The target is an LpdD-like chaperone-like domain-containing protein from the Asgard group, and the binder is a nanobody.

Target, numbered sequentially along the chain: MILEKKAGRHIIYLDTKEIGEDLLVTIYGGDEHHIGGVATAYPTESHYRDATTISVSTITLPGHKDYIVANSAAEKICKALEVPTIVTVGIHYDNASRKEIEEIISVVDALVEEAIARYQKAE
Starting nanobody, numbered the same way: QVQLVESGGGLVQPGGSLRLSCAASGFTFSRYLMNWYRQVPGQGLEWVTSITRSGATYYADSVKGRFTVSRDNPKSTVSLQMNSLKPEDTGVYYCMAQKSFLSKDQHWGQGTQVTVSS

Modelled complex:
């Protein structure tokens, strides 16, 4: 599925692809499209009954900080949907202000919550 | 054989309460996400609530605060406590088991009728 939401002067996109029962999520937008961060989240069974543990692995591309957003999104999606999840993030705004960065984070969180809700309500 | 059997439906006055139960067999219950759906007359299936393998719960806006889903893994049952029932809650309630929210392999019960009427 593809979701989008405006964050200041650009549109942020969240695209999901189901690979069997695994989820690939790509989040991108801004002046240039790229991949700056990749995170994987994996539900693991604990020796405690009914406990689900999230293991997160991150690959940081040189010169990019998108991995922070990738980590947060991967953990949240995997925890809520309980499926292996890979998130790639590539968001770049030229000369981004602190206020714009905060709006981007808020918009990404909203897109992630909407994606989770759509999967939970699916027939 | 995978089997889901709902029970506890019936006729109740508006404002009343019912507790539904779904007994499961033929699979490892603790490894499944459990759902409640309802079919309202003249409408399609409506998602009501889910309870995950880890016990996290999710509710449709129309039932939030009134309905409570729970599971008992040792007894292989999922339950739905329905309070403050309204006529619009009338329908056939189905439980459904799936391995994840992404799974298309879904196991359905036969349903139990809930009627909310004066």
């Amino acid at each position: 599925m593809i979701l989008e939401k405006k964050a200041g002067r650009h549109i942020i996109y969240l695209d999901t692809k189901e690979i069997g029962e695994d989820l690939l999520v790509t989040i991108y937008g801004g002046d240039e499209h790229h991949i700056g961060g990749v995170a994987t989240a994996y539900p693991t069974e604990s020796h405690y009954r009914d406990a689900t543990t999230i293991s997160v692995s991150t690959i940081t591309l040189p010169g990019h900080k998108d991995y922070i957003v990738a980590n947060s999104a991967a953990e949240k999606i995997c925890k809520a949907l309980e499926v292996p999840t890979i998130v790639t993030v590539g968001i770049h705004y030229d000369n981004a202000s602190r206020k714009e960065i905060e709006e981007i984070i808020s918009v990404v969180d909203a897109l992630v919550e909407e994606a989770i809700a759509r999967y939970q309500k699916a027939e | 054989q995978v089997q889901l059997v709902e029970s506890g439906g019936g006729l109740v006055q508006p404002g009343g309460s019912l507790r539904l139960s779904c007994a499961a067999s033929g699979f490892t219950f603790s490894r499944y996400l459990m759902n409640w759906y309802r079919q309202v007359p003249g409408q399609g299936l409506e998602w009501v609530t889910s309870i995950t393998r880890s016990g996290a719960t999710y509710y449709a806006d129309s039932v939030k605060g009134r309905f409570t889903v729970s599971r008992d893994n040792p007894k292989s049952t999922v339950s739905l406590q329905m309070n403050s029932l309204k006529p619009e809650d009338t329908g056939v309630y189905y439980c459904m088991a799936q391995k994840s929210f992404l799974s298309k392999d879904q196991h359905w019960g036969q349903g139990t009728q809930v009627t909310v009427s004066s």

Everything below is computed, not measured: a model generated each complex, and the effect on binding was predicted by scoring the modelled interface.

The first variant carried the swap S54G. S54 sat in CDR2 of the binder, where its side chain hydrogen-bonded to the target's E82. With S54G, the overall complex was predicted to be more loosely bound than the starting design, which therefore remained the running best. G54 only grazed the target's A51, T52 and E82. Glycine has no side chain to offer, so the loss of the hydrogen bond to E82 is a likely reason.

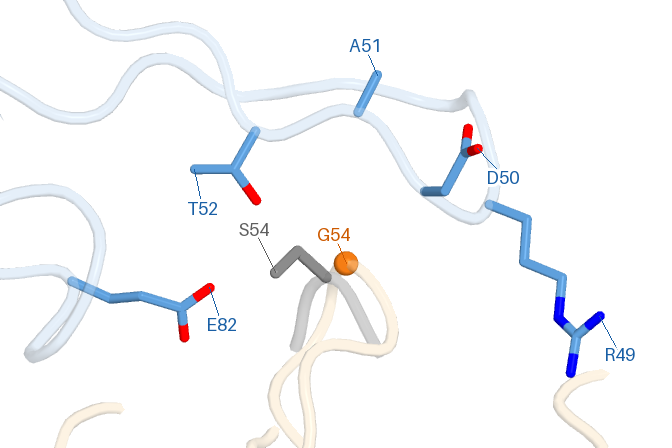
Close-up of S54G, with the old side chain in gray, the new one in orange and the target's residues, including T52 and E82, in blue. Throughout, dashed lines are the polar contacts of just the one model drawn; a bond that most other predictions lack is treated as absent in the text.

Next came S100M, in CDR3. S100 was a small polar residue with only glancing contact with the target's E21 and V83. Taken on its own, S100M appeared in the prediction to disfavor binding, and by a large margin, so the running best was unchanged. The model could not place M100 reliably, so there are no new contacts to read. One inference is that a much larger side chain was hard to fit here.

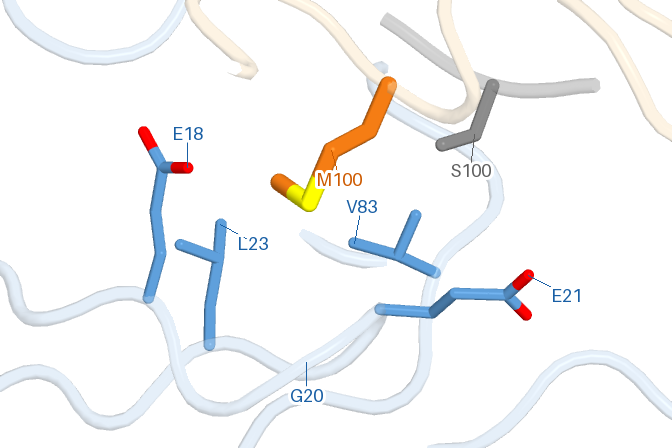
Close-up of S100M, drawn with the target's E18, G20, E21, L23 and V83.

The third variant returned to position 54 with S54K, replacing the same serine and its hydrogen bond to E82 with a long, positively charged side chain. After S54K, the binder was predicted to hold on to the target more loosely than the running best did, and the swap was dropped. K54 formed a salt bridge with the target's E45 and lay against A51 and T52, but the contact with E82 was gone. The new charge pair perhaps did not repay that loss.

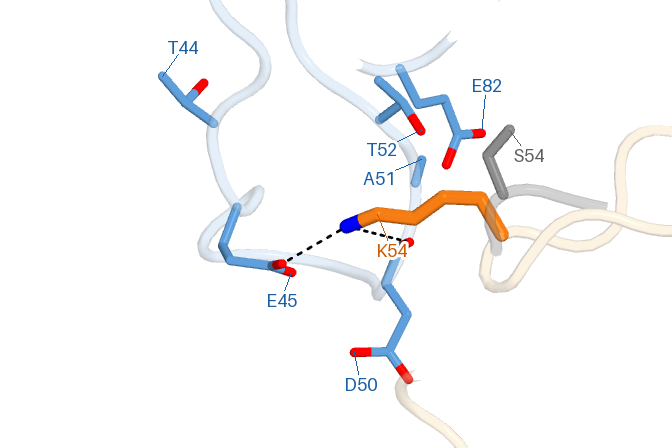
Close-up of S54K, drawn with target residues including E45, T52 and E82.

Two swaps then came together, S50K/L102D. S50, in CDR2, just brushed the target's Q120. L102, in CDR3, was far more engaged, nestling against E18, E21, L23, V83 and Y119 of the target. On this prediction, S50K/L102D would make binding much weaker, and the running best stood. Neither new side chain was placed with confidence. Putting an acid where leucine had sat beside E18 and E21 probably hurt, through charge repulsion, though the pair alone cannot show how much K50 contributed.

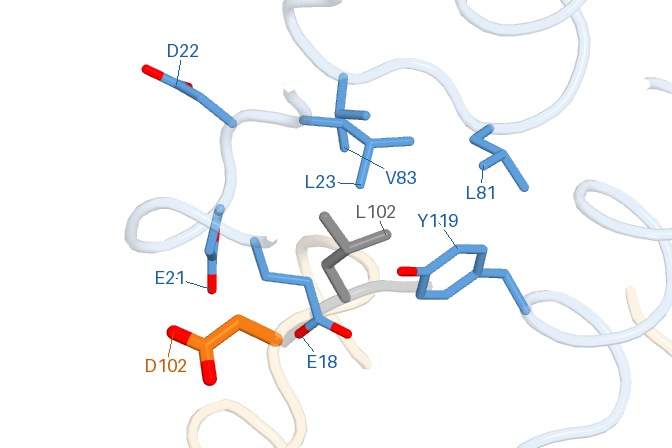
Close-up of L102D, with the variant laid onto the earlier design's pose, near the target's E18, E21, L23, V83 and Y119.

R53N followed, again in CDR2. R53 made a salt bridge with the target's E82 and also hydrogen-bonded to that residue's backbone. Predicted binding after R53N was worse than that of the running best, so arginine stayed. N53 had only light contact with D50, T52 and E82 of the target. Asparagine is shorter and uncharged, so it could not replace the salt bridge, which is the likely reason.

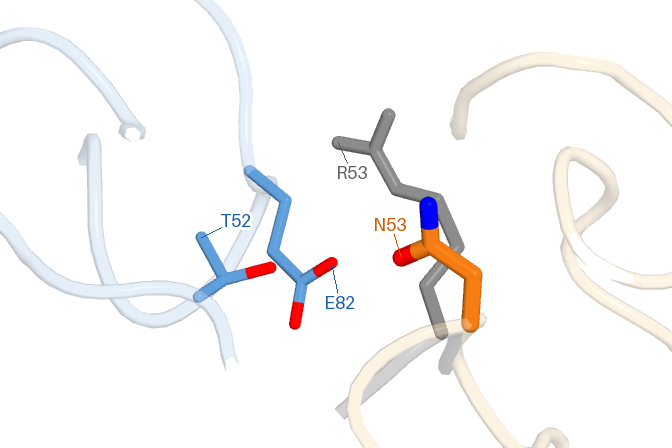
Close-up of R53N, drawn with the target's T52 and E82.

The next variant, S50K/L102M, kept the lysine of the earlier pair but put methionine at 102, in place of the leucine resting against E18, E21, L23, V83 and Y119. With S50K/L102M, the overall complex was predicted to be more loosely bound, and the running best was kept. The drop was plain, but smaller than with L102D. Since K50 was common to both pairs, the comparison suggests that position 102 tolerates a hydrophobic side chain better than an acidic one. Neither new residue was placed reliably, so the contacts do not explain the remaining loss.

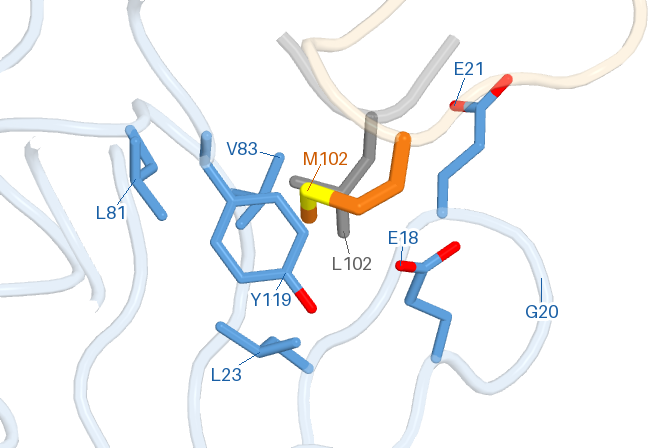
Close-up of L102M, drawn with target residues including E18, E21, L23, V83 and Y119.

S100W/F101L changed two neighbors in CDR3. S100 still only skimmed E21 and V83, while F101 lay against the target's L81 and Q120. Taken together, S100W/F101L appeared in the prediction to disfavor binding strongly, and neither swap was carried forward. Both new side chains lacked a trustworthy placement. Tryptophan is far bulkier than serine, so crowding at 100 is a fair suspicion, but the pair does not separate its effect from that of L101.

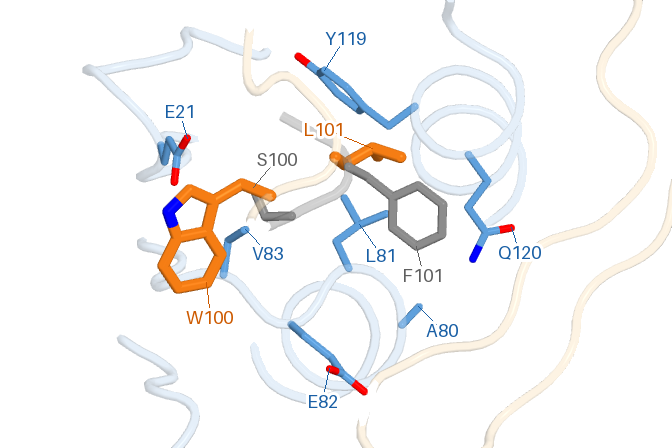
Close-up of S100W and F101L, with the variant laid onto the earlier design's pose, near target residues including E21, L81, V83 and Q120.

S100K then tested position 100 alone once more, with a charged residue replacing the serine that skimmed E21 and V83. After S100K, the binder was predicted to hold on to the target much more loosely than the running best did, and serine was retained. K100 had no dependable position in the model. Methionine and lysine differ in charge but are both long, so size is the likelier common problem, even with the acidic E21 nearby.

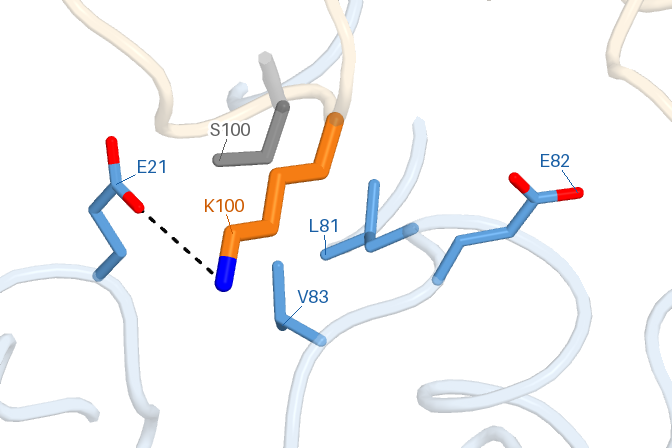
Close-up of S100K, drawn with the target's E21, L81, E82 and V83.

S100P/L102Y changed position 100 along with the well-buried position 102, whose leucine was still in contact with E18, E21, L23, V83 and Y119. On this prediction, S100P/L102Y would make binding much weaker, and the running best did not change. Again, the model gave no reliable view of either new side chain. Proline stiffens the backbone and tyrosine is larger than leucine, but nothing here shows which one did the damage.

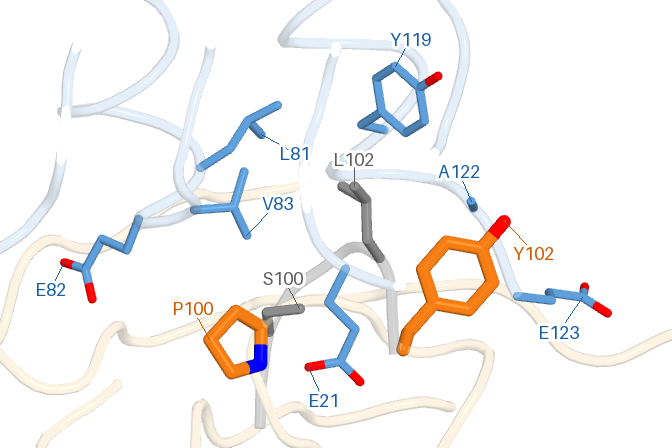
Close-up of S100P and L102Y, with the variant laid onto the earlier design's pose, near target residues including E21, V83 and Y119.

Q106K came next, near the end of CDR3, where Q106 had no steady contact with the target. Predicted binding after Q106K was better than that of the running best, so this variant became the new running best, and every later one carried K106. The lysine hydrogen-bonded to the backbone of the target's E123 and lay along that residue. A positive charge beside an acidic residue is a plausible reason. Elsewhere, S100 gained a hydrogen bond to E21, and L102 now touched D22 as well.

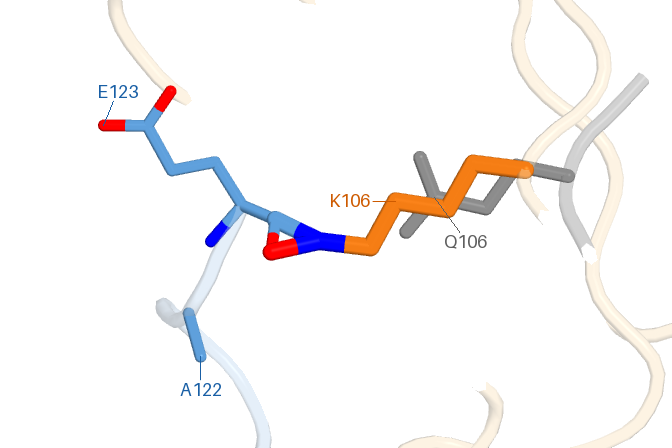
Close-up of Q106K, drawn with the target's A122 and E123.

S54D returned to position 54 on this new background, where S54 still hydrogen-bonded to the target's E82. With S54D, the overall complex was predicted to be much more loosely bound, and the swap was dropped. D54 had only faint contact with T52 and E82 of the target. The hydrogen bonds from the binder's T52 to E82, from R53 to E82's backbone and from S100 to E21 also disappeared, although R53 and F101 picked up other contacts. Two negative charges facing each other, D54 and E82, probably repelled.

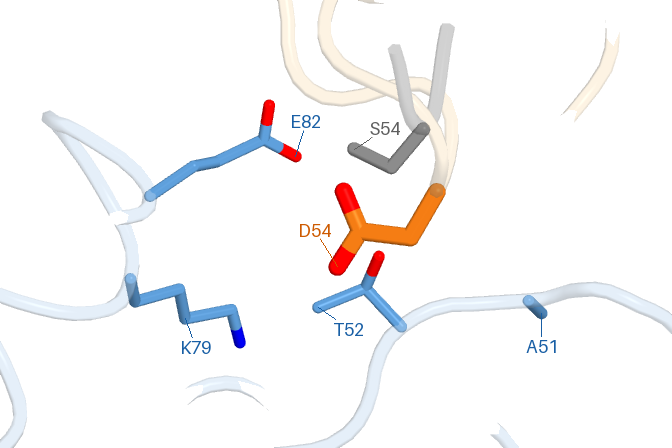
Close-up of S54D, drawn with the target's A51, T52, K79 and E82.

Y58F/F101P paired CDR2 with CDR3. Y58 hydrogen-bonded to the backbone of the target's A80 and rested on Q120, while F101 covered L81, Y119 and Q120. Taken together, Y58F/F101P appeared in the prediction to disfavor binding, and the running best stayed in place. F58 kept contact with A80 and Q120 but, lacking tyrosine's hydroxyl, could not keep the hydrogen bond. P101 reached only L81, and the whole pose shifted. The missing hydroxyl may have mattered, but the pair does not isolate it.

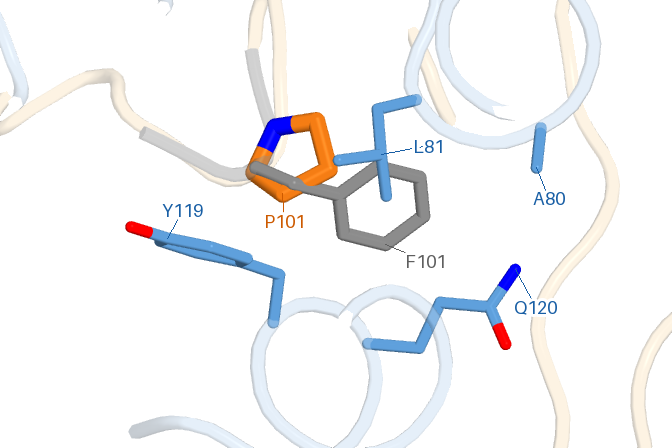
Close-up of F101P, from the variant that also carried Y58F, drawn with the target's A80, L81, Y119 and Q120.

S54G was then tried a second time, now alongside K106, again replacing the serine bonded to E82. After S54G, the binder was predicted to hold on to the target much more loosely than the running best did, so serine was kept. This time G54 did reach E82, through a hydrogen bond from its own backbone. Lost elsewhere were S100's bond to E21, F101's contact with Y119 and L102's with D22. The contact at E82 survived, so the local picture does not fully explain the drop.

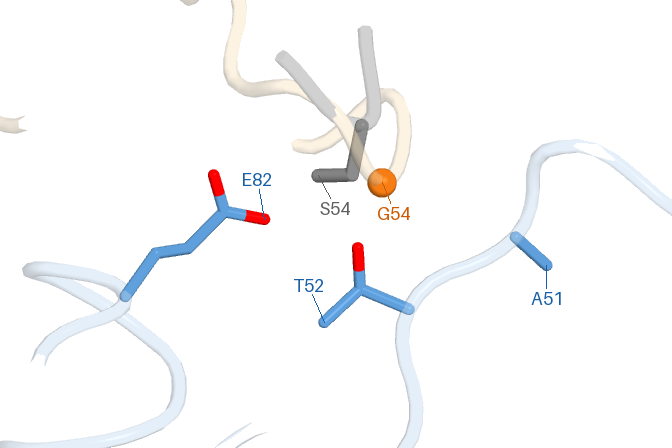
Close-up of S54G on the background carrying K106, drawn with the target's A51, T52 and E82.

T57P/Q98R changed two residues, one in CDR2 and one in CDR3, that had no steady contact with the target. On this prediction, T57P/Q98R would make binding weaker, and neither was carried forward. P57 still touched nothing, and R98 came only lightly near Y119 and A122 of the target. Around them, R53 and Y58 gained contacts, while the binder's T52 lost its bond to E82, S100 its bond to E21 and F101 its hold on Y119. With gains and losses mixed, the contacts give no clear reason.

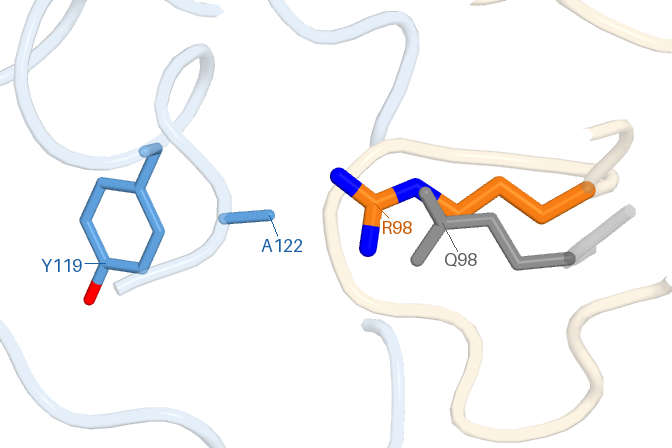
Close-up of Q98R, from the variant that also carried T57P, drawn with the target's Y119 and A122.

R31E/S54T joined a CDR1 residue without steady contact to the familiar serine bonded to E82. Predicted binding after R31E/S54T was worse than that of the running best, which was kept. E31 still made no steady contact. T54 leaned on the target's A51 and T52 but lost E82, and R53 lost its hydrogen bond to E82's backbone. Weaker engagement of E82 may be part of the reason, though E31's share is unknown.

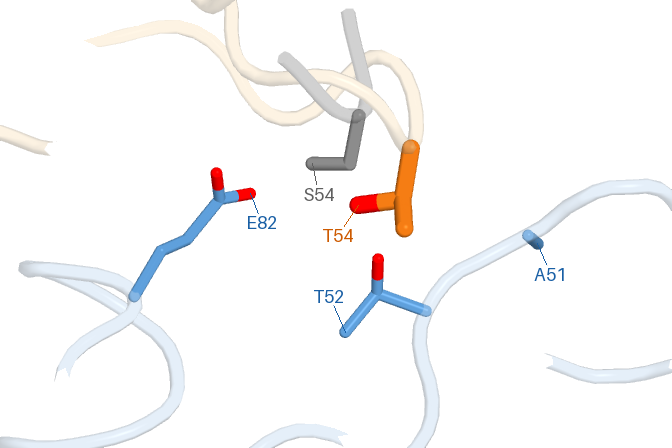
Close-up of S54T, from the variant that also carried R31E, drawn with the target's A51, T52 and E82.

S54A/F101P combined a small nonpolar residue at 54, in place of the serine bonded to E82, with proline at 101, in place of the phenylalanine covering L81, Y119 and Q120. With S54A/F101P, the overall complex was predicted to be more tightly bound, and this variant became the new running best. A54 sat against the target's T52, and its backbone hydrogen-bonded to E82. P101 kept L81 and Y119. S30 gained a hydrogen bond to D50, L45 a contact with E123, and R53 a salt bridge with E45. The bonds from the binder's T52 to E82 and from S100 to E21 were lost, as was L102's contact with D22. The extra salt bridge is a plausible source of the gain, but the two swaps cannot be credited separately.

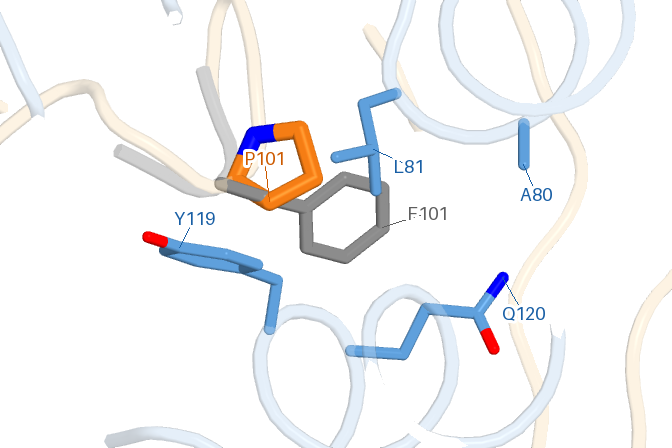
Close-up of F101P, from the variant that also carried S54A, drawn with the target's A80, L81, Y119 and Q120.

That was the last variant, and it is the overall best, differing from the start by S54A, F101P and Q106K. It was predicted to bind far better than the starting design, with moderate confidence in its modelled interface.

Final nanobody: QVQLVESGGGLVQPGGSLRLSCAASGFTFSRYLMNWYRQVPGQGLEWVTSITRAGATYYADSVKGRFTVSRDNPKSTVSLQMNSLKPEDTGVYYCMAQKSPLSKDKHWGQGTQVTVSS

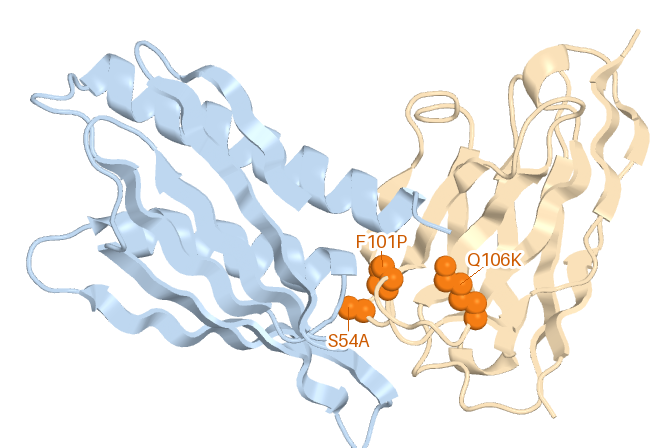
The whole final complex, with the target in pale blue, the binder in pale orange and the side chains that differ from the start as orange spheres.

What does this target want from a binder? Its surface here is rich in acids, notably E18, E21, E45, D50, E82 and E123, with a hydrophobic patch around L23, L81 and Y119. The predictions favor keeping arginine at 53, which in the final model engages both E45 and E82; asparagine, the only alternative tried, was worse. They also favor lysine at 106, although in the final model K106 is no longer among the residues with steady contacts.

Position 102 seems to want a hydrophobic side chain against L23 and Y119. Leucine was never beaten, though its replacements were tested only in pairs. Position 100 seems to want something small: methionine and lysine each failed badly alone, and tryptophan and proline failed in company. Tyrosine at 58 looks worth keeping for its contacts with A80 and Q120, though phenylalanine was tried only beside P101.

Positions 54 and 101 call for more caution. Glycine, lysine and aspartate at 54 were each worse alone, and threonine was worse beside E31. Alanine did well, but only together with P101, and that same proline did poorly beside F58. The two are best treated as a combination until each is tested alone.

Above all, the predictions advise against placing new negative charge near these acids, most clearly at 54. Nor is positive charge a cure-all, since lysine helped at 106 but not at 54 or 100.